Interviewer: The target is a non-specific lipid-transfer protein from Malvoideae: MFKLINILTILVLLTFSSEIADAAPPCQEVIVSITPCLSFIKGQPDPAPGCCSGAKGLAKQANTKLDRQGICECLKGVLPKIGPYDPKRFPLIAQKCGINTLIPPISATTDCTKV

The starting binder is this nanobody: QLQLVESGGGLVQPGGSLRLSCAASGFTFSRSSMAWVRQPHGKGLEYIATILFLLGLTWYSDSVKGRFTISRDNAKNTLYLQMNSLKPEDTAMYYCAKTVMTSPSTFTLTYKGQGTQVTVSS

This is the structural model for those sequences.
């Protein structure tokens, strides 16, 4: 009786750990993925090579609201450090890359709880 | 195999300067974010400066901002820390570290060198 309970408790703890392994990508990977898009965000007429594949990769990792909030908070915190850019160009990435997910404008005032 | 080898530590008077170097091998340095962390005797690790491998982004703790400068030379696989206006509270073991930025202000240490001692005293 007692030995079986201990084994089951250990197995349950291990499986719970596995269920949360698909967390939001680290902010560093978000930055790597969108770096080819930065020239477009800053005003270039078209996304550079690699922008669409990077944006599509992020969209695949944005499976939950927590994932989307994490990506939003990452960009909100990092983008001010790269100089002037146009937040309204983020939705245009989805349009130009054929991404079905809505991407909001991302600025210092964006509410990442609403993504 | 991954190695991070720090050098340039030593004894210095308050107000002085030191330049730390970190020779990296066994991984693609140019695609890795790097940091300097320090550990005062009997205390925990403190991230003091970080440099992202893309975009030239750096971060400094408030305790060193304006006095310390992190830099890298990807051709030499070397990380640097220029330390100016040194204070007794800067006395610590200084480690070169490979890191990953997990959130805009949070970094996870993946590898840490053996360290180089910096002692600031009269």
């Amino acid at each position: 009786m007692f030995k079986l309970i201990n084994i089951l408790t250990i197995l349950v703890l291990l499986t719970f750990s596995s269920e949360i392994a698909d967390a939001a990508p680290p902010c560093q990977e978000v930055i790597v993925s969108i770096t080819p898009c930065l020239s477009f965000i800053k005003g270039q007429p078209d996304p550079a090579p690699g922008c669409c594949s990077g944006a599509k990769g992020l969209a695949k990792q944005a499976n939950t609201k927590l994932d989307r909030q994490g990506i939003c908070e990452c960009l909100k915190g990092v983008l001010p450090k790269i100089g002037p850019y146009d937040p309204k160009r983020f939705p245009l990435i989805a349009q130009k890359c054929g991404i079905n997910t809505l991407i909001p404008p991302i600025s210092a005032t964006t509410d990442c709880t609403k993504v | 195999q991954l190695q991070l080898v720090e050098s340039g530590g030593g004894l210095v008077q308050p107000g002085g300067s030191l330049r730390l170097s970190c020779a990296a091998s066994g991984f693609t340095f140019s695609r890795s974010s790097m940091a300097w962390v320090r550990q005062p005797h009997g205390k925990g690790l403190e991230y003091i400066a970080t440099i992202l491998f893309l975009l030239g982004l750096t971060w400094y703790s408030d305790s060193v901002k304006g006095r310390f400068t992190i830099s890298r030379d990807n051709a030499k696989n070397t990380l640097y820390l220029q330390m100016n206006s040194l204070k007794p509270e800067d006395t610590a073991m200084y480690y070169c570290a490979k890191t990953v930025m997990t959130s805009p202000s949070t970094f996870t240490l993946t590898y840490k060198g053996q360290g180089t001692q910096v002692t600031v005293s009269s």

Designer: Every structure and every effect on binding described here comes from computational prediction, and none is measured.

Interviewer: The first round changes T to P at position 102, numbering straight along the nanobody chain. Does this variant bind more tightly than the starting design?

Designer: No, it is predicted to bind far less tightly. The binder's T102, in its third binding loop, makes a backbone-to-backbone hydrogen bond with the target's C27. With proline, no reliable bound arrangement emerges. Proline lacks an amide hydrogen and restricts the backbone, either of which could spoil that pairing.

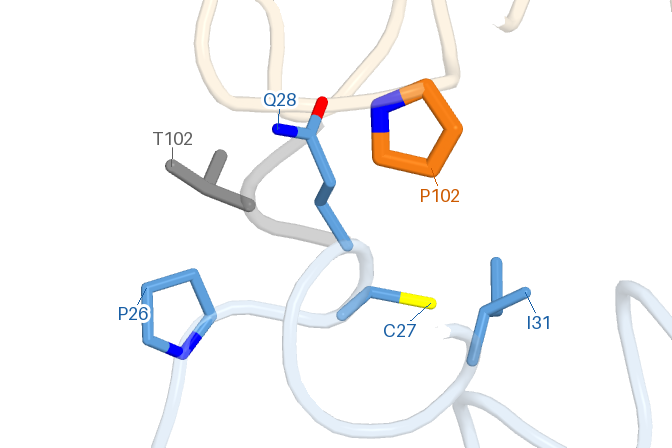
T to P at position 102, with the old side chain in gray, the new one in orange and target residues P26, C27, Q28 and I31 in blue. Each close-up shows one of several predicted models, with close polar atoms joined by dashes; the text follows the consensus of the predictions, so the two can differ.

Interviewer: True or false: with M to S at position 101, the binder no longer binds as well as the running best.

Designer: True, it binds far less well in the prediction. The binder's M101 hydrogen-bonds through its backbone to the target's C27 and Q28, and rests against both and I31. The serine variant has no convincing placement. Serine could offer the same backbone bonds, so the loss of nonpolar bulk is the likely trouble.

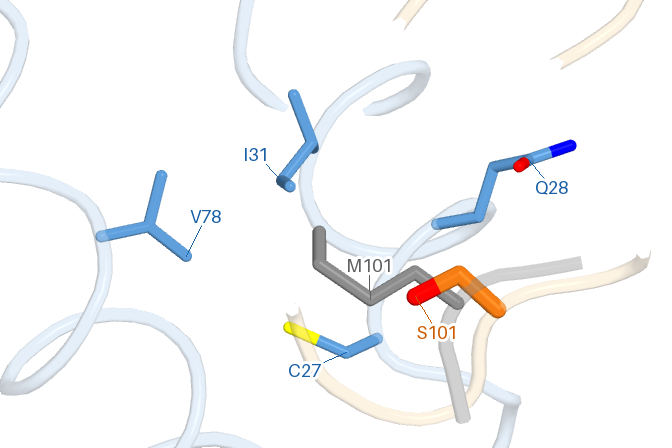
M to S at position 101, beside target residues C27, Q28, I31 and V78.

Interviewer: Does M to L at position 101 weaken or strengthen the association?

Designer: It strengthens the predicted association, and this becomes the running best. L101 keeps the backbone bonds and the packing with the target's C27 and Q28, though it gives up I31. Elsewhere, the binder's W59 gains contact with the target's K81, and its P104 loses the target's G77. Leucine is less flexible than methionine and may fill this spot at a lower cost in lost motion.

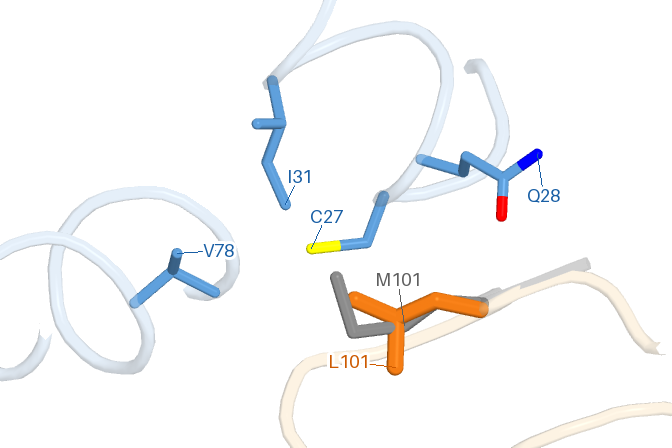
M to L at position 101, beside target residues C27, Q28, I31 and V78.

Interviewer: With L to D at position 57, is binding tightened or loosened?

Designer: Greatly loosened, by the look of the prediction. The binder's L57, in the second loop, lies against the target's K81, and the aspartate variant finds no dependable fit. An acid beside a lysine might seem attractive, but lysine also has a long hydrocarbon stem, which leucine probably suits better.

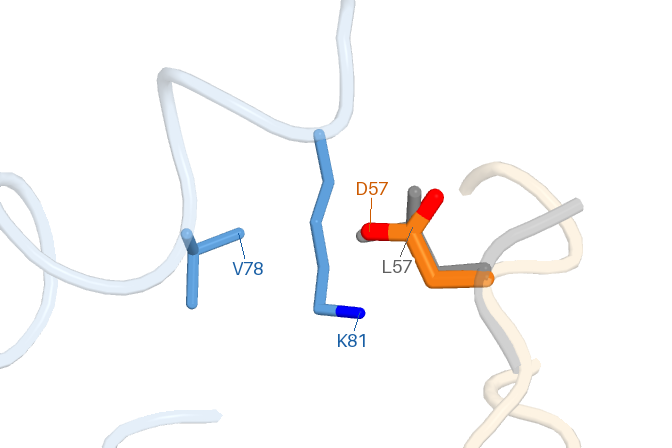
L to D at position 57, with target residues V78 and K81.

Interviewer: Take T to Y at position 58. Does that variant bind more tightly than the running best?

Designer: No, far less tightly, as computed. The binder's T58 has a backbone hydrogen bond to the target's K81, and with tyrosine the docking becomes uncertain. That bond alone doesn't explain why the side chain matters, though a large ring might disturb the local backbone.

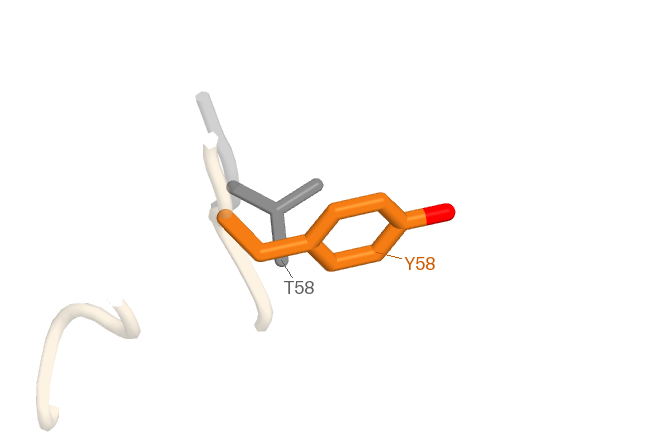
T to Y at position 58, with no target residue near enough to be drawn.

Interviewer: True or false: with L to F at position 54, binding falls short of the running best.

Designer: True, the modelled binding is weaker. The binder's L54 sits against I31 and V32 on a target helix. Phenylalanine keeps both and reaches Q28, but the binder shifts. Its P104 regains the target's G77, while its L52 loses Q28 and I31 and its W59 loses K81. The ring seems to fit only at its neighbours' expense.

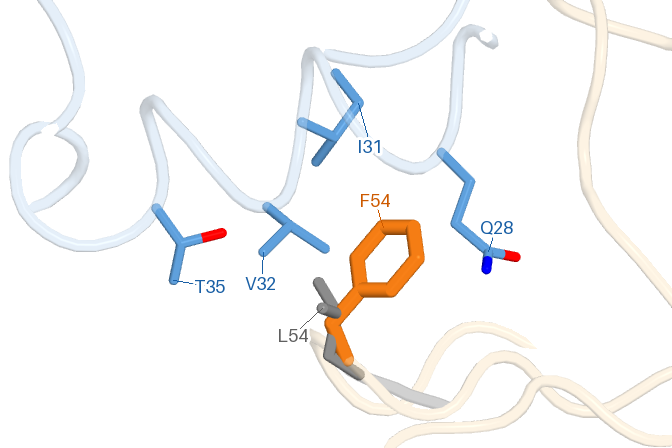
L to F at position 54, with target residues Q28, I31, V32 and T35.

Interviewer: Does L to P at position 101 weaken or strengthen the association?

Designer: It is predicted to weaken it sharply. The binder's L101 pairs its backbone with the target's C27 and Q28, and the proline variant yields no trustworthy complex. Proline is nonpolar too, but its backbone cannot donate a hydrogen bond, which probably breaks the pairing.

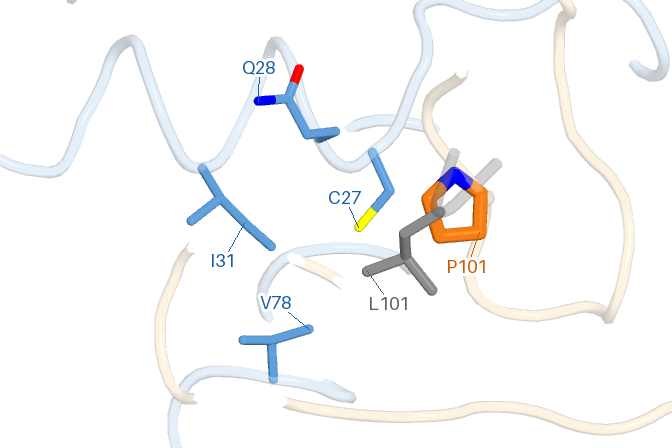
L to P at position 101, with target residues C27, Q28, I31 and V78.

Interviewer: With F to A at position 53, is binding tightened or loosened?

Designer: Loosened a great deal, according to the prediction. The binder's F53 covers the target's Q28 and V32, and with alanine there is no clear way of docking. A methyl group presumably cannot replace the broad surface that the ring lays against this helix.

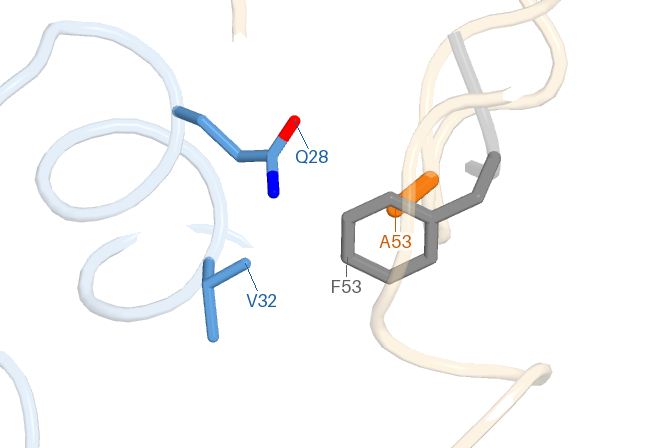
F to A at position 53, with target residues Q28 and V32.

Interviewer: Does L to G at position 55 give tighter binding than the running best?

Designer: No, the expected binding is much looser. The binder's L55 meets the target's L38, a good match of two hydrophobic side chains, and the glycine variant cannot be placed with confidence. Glycine removes the side chain and frees the backbone, and both effects may contribute.

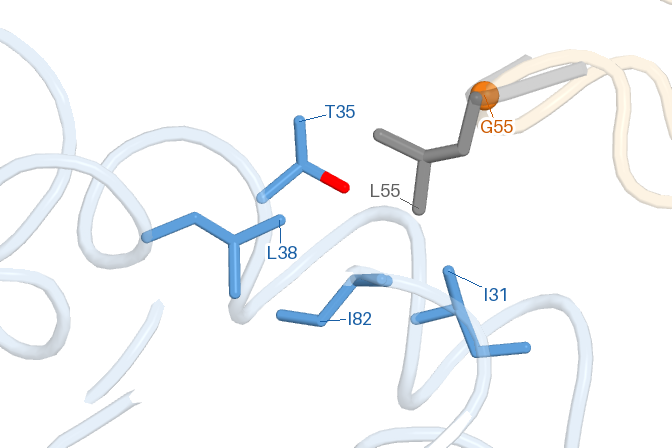
L to G at position 55, with target residues I31, T35, L38 and I82.

Interviewer: True or false: with R to I at position 31, the binder no longer matches the running best.

Designer: True, it is predicted to bind less well. The binder's R31, in the first loop, only grazes the target's V32, and isoleucine makes no lasting contact. The binder's L54 also loses the target's I31. A nonpolar residue may be poorly suited to this edge of the interface.

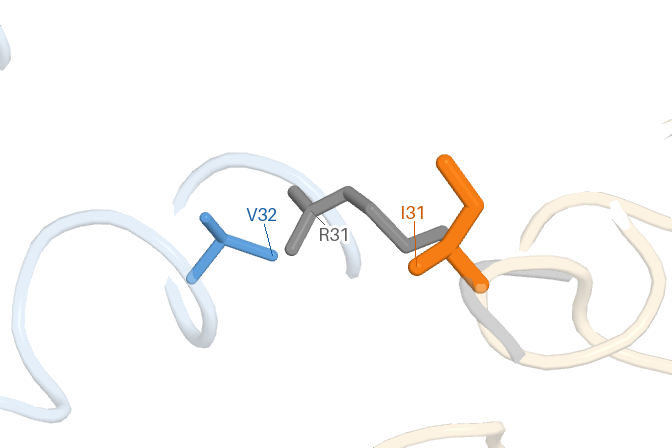
R to I at binder position 31, near target residue V32.

Interviewer: And does R to K at position 31 weaken or strengthen the association?

Designer: It does neither in the prediction, so arginine stays. Lysine also has no persistent contact, and the binder's L54 again loses the target's I31. The contacts therefore don't explain why isoleucine fares worse. A long, positively charged side chain may simply suit the position better.

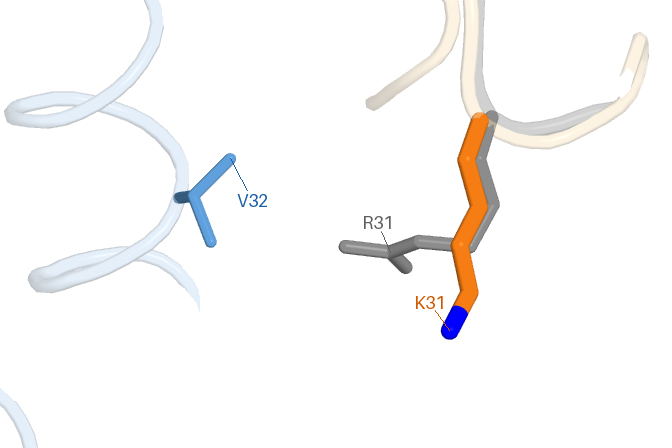
R to K at binder position 31, near target residue V32.

Interviewer: With L to V at position 54, is binding tightened or loosened?

Designer: Tightened, as modelled, so V54 joins L101 in the running best. Leucine touches the target's I31 and V32, whereas valine touches V32 and T35, and the binder's L55 now reaches T35 too. Since phenylalanine does worse here, I infer that a compact side chain lets the loop settle more easily against the helix.

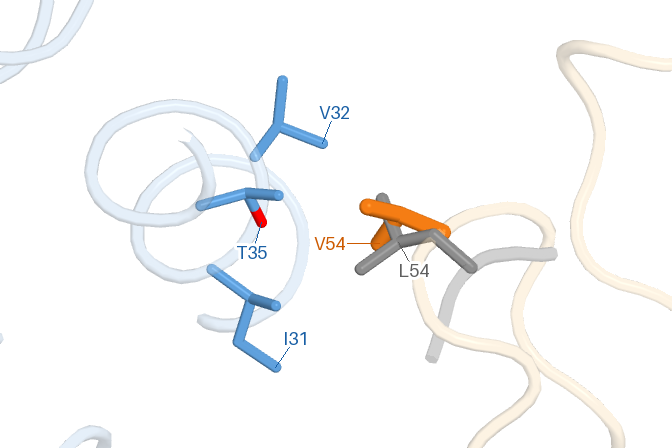
L to V at position 54, with target residues I31, V32 and T35.

Interviewer: Does the variant with W to Y at position 59 bind more tightly than this running best?

Designer: No, about as tightly in the prediction, and tryptophan stays. Either ring lies against the target's K81, and with tyrosine the binder's V54 also picks up the target's I31. Both aromatic faces appear adequate for the lysine.

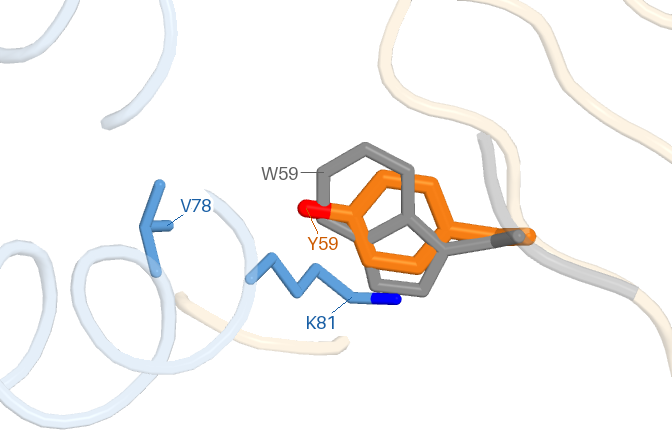
W to Y at position 59, with target residues V78 and K81.

Interviewer: True or false: with S to G at position 33, the binder no longer binds as well as the running best.

Designer: False, it is expected to bind about as well, and serine is kept. The binder's S33 hydrogen-bonds to the target's Q28, which glycine only brushes. Meanwhile the binder's L57 gains the target's I31, and its V54 loses T35. Either the hydrogen bond is worth little or the repacking makes up for it.

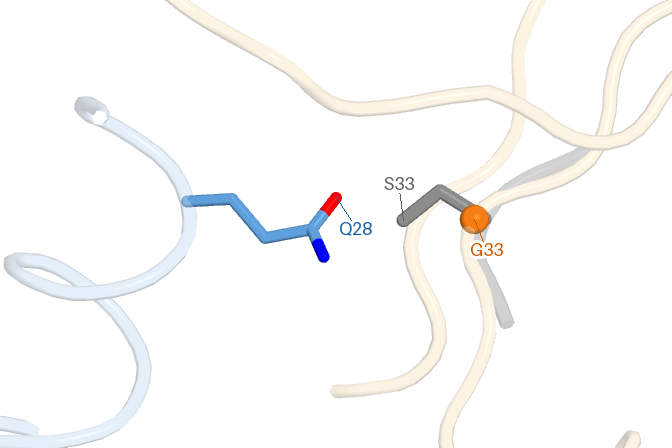
S to G at position 33, beside target residue Q28.

Interviewer: With V54 now in place, does L to P at position 101 weaken or strengthen the association?

Designer: It again weakens the computed association severely. Leucine holds the backbone bonds and packing with the target's C27 and Q28, while proline leaves the complex ill defined. The improved second loop apparently cannot compensate for disrupting the third.

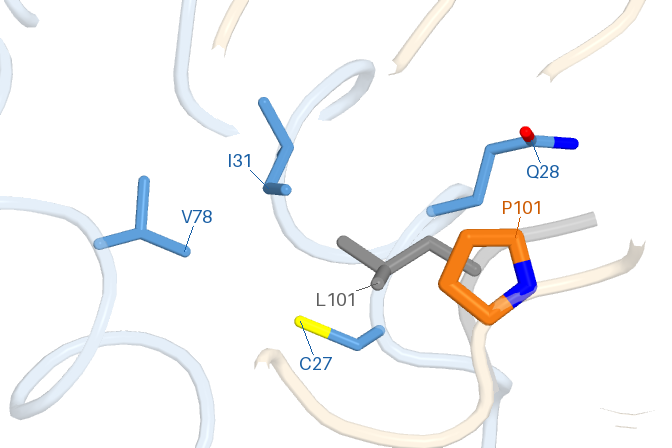
L to P at position 101, shown with target residues C27, Q28, I31 and V78.

Interviewer: With S to N at position 33, is binding tightened or loosened?

Designer: Loosened by a wide margin, going by the prediction. Asparagine could in principle replace serine's hydrogen bond to the target's Q28, yet no credible bound arrangement appears. Given that glycine is tolerated, limited room seems a likelier cause than a missing bond.

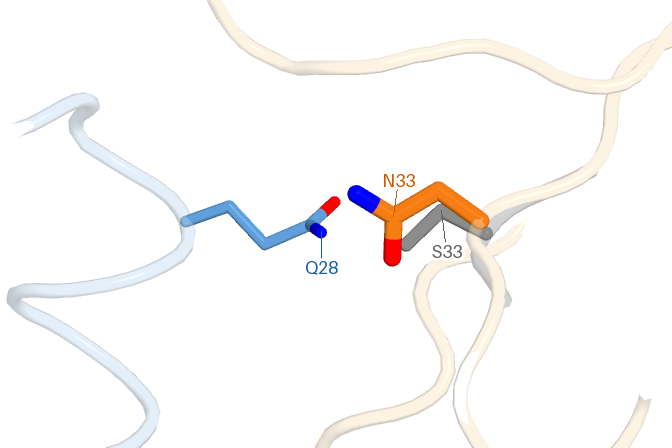
S to N at position 33, beside target residue Q28.

Interviewer: Does S to G at position 103 make the binder hold more tightly than the running best?

Designer: Yes, far more tightly in the prediction, and G103 is carried into the running best. Serine and glycine both just skim the target's C27, and the binder's V54 loses the target's T35, so the contacts don't explain the gain. Glycine allows backbone angles that other residues disfavor, which might relax the loop beside its hydrogen bonds to the target.

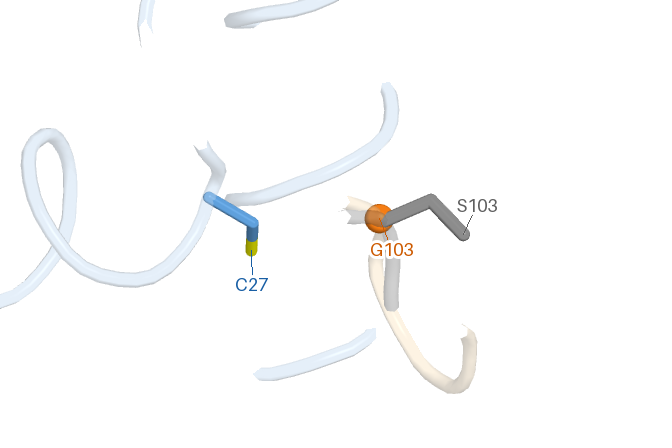
S to G at position 103, beside target residue C27.

Interviewer: True or false: with S to G at position 30, binding falls below that of the running best.

Designer: False, predicted binding is about the same, and serine stays. Neither residue keeps up any contact with the target, so this first-loop position probably has little influence on the interface.

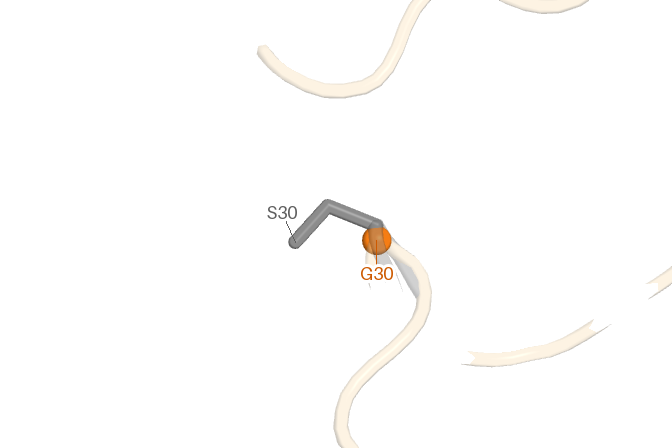
S to G at position 30, with no target residue near enough to be drawn.

Interviewer: Which design comes out best overall?

Designer: The one combining L to V at position 54, M to L at position 101 and S to G at position 103. It is predicted to bind far better than the start, with a confidently modelled interface. Its sequence is: QLQLVESGGGLVQPGGSLRLSCAASGFTFSRSSMAWVRQPHGKGLEYIATILFVLGLTWYSDSVKGRFTISRDNAKNTLYLQMNSLKPEDTAMYYCAKTVLTGPSTFTLTYKGQGTQVTVSS

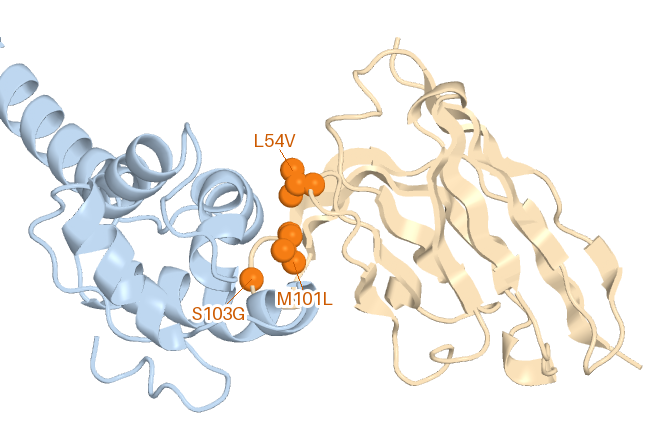
The whole final complex, with the target in pale blue, the binder in pale orange and the side chains that differ from the start as orange spheres.

Interviewer: So what does this target want from a binder?

Designer: The predictions favor backbone pairing supported by largely nonpolar packing. The binder's L101 and T102 supply the pairing at the target's C27 and Q28. Leucine is the best of the residues tried at 101, and glycine is strongly favored over serine at 103. On either side, the binder's V100 rests on the target's Q28, and its P104 on C74 and G77.

In the second loop, the predictions favor a large ring at 53 over the target's Q28 and V32, a compact hydrophobic residue at 54 against V32, and leucines at 55 and 57 against L38 and K81 respectively. That target lysine also takes a backbone hydrogen bond from the binder's T58 and an aromatic contact from position 59, where tryptophan or tyrosine serves. In the first loop, they favor a small residue at 33 and arginine or lysine at 31.

They count against proline at binder positions 101 or 102, stripping nonpolar bulk from 53, 55 or 101, aspartate at 57, isoleucine at 31, and the larger side chains tried at 33, 54 and 58.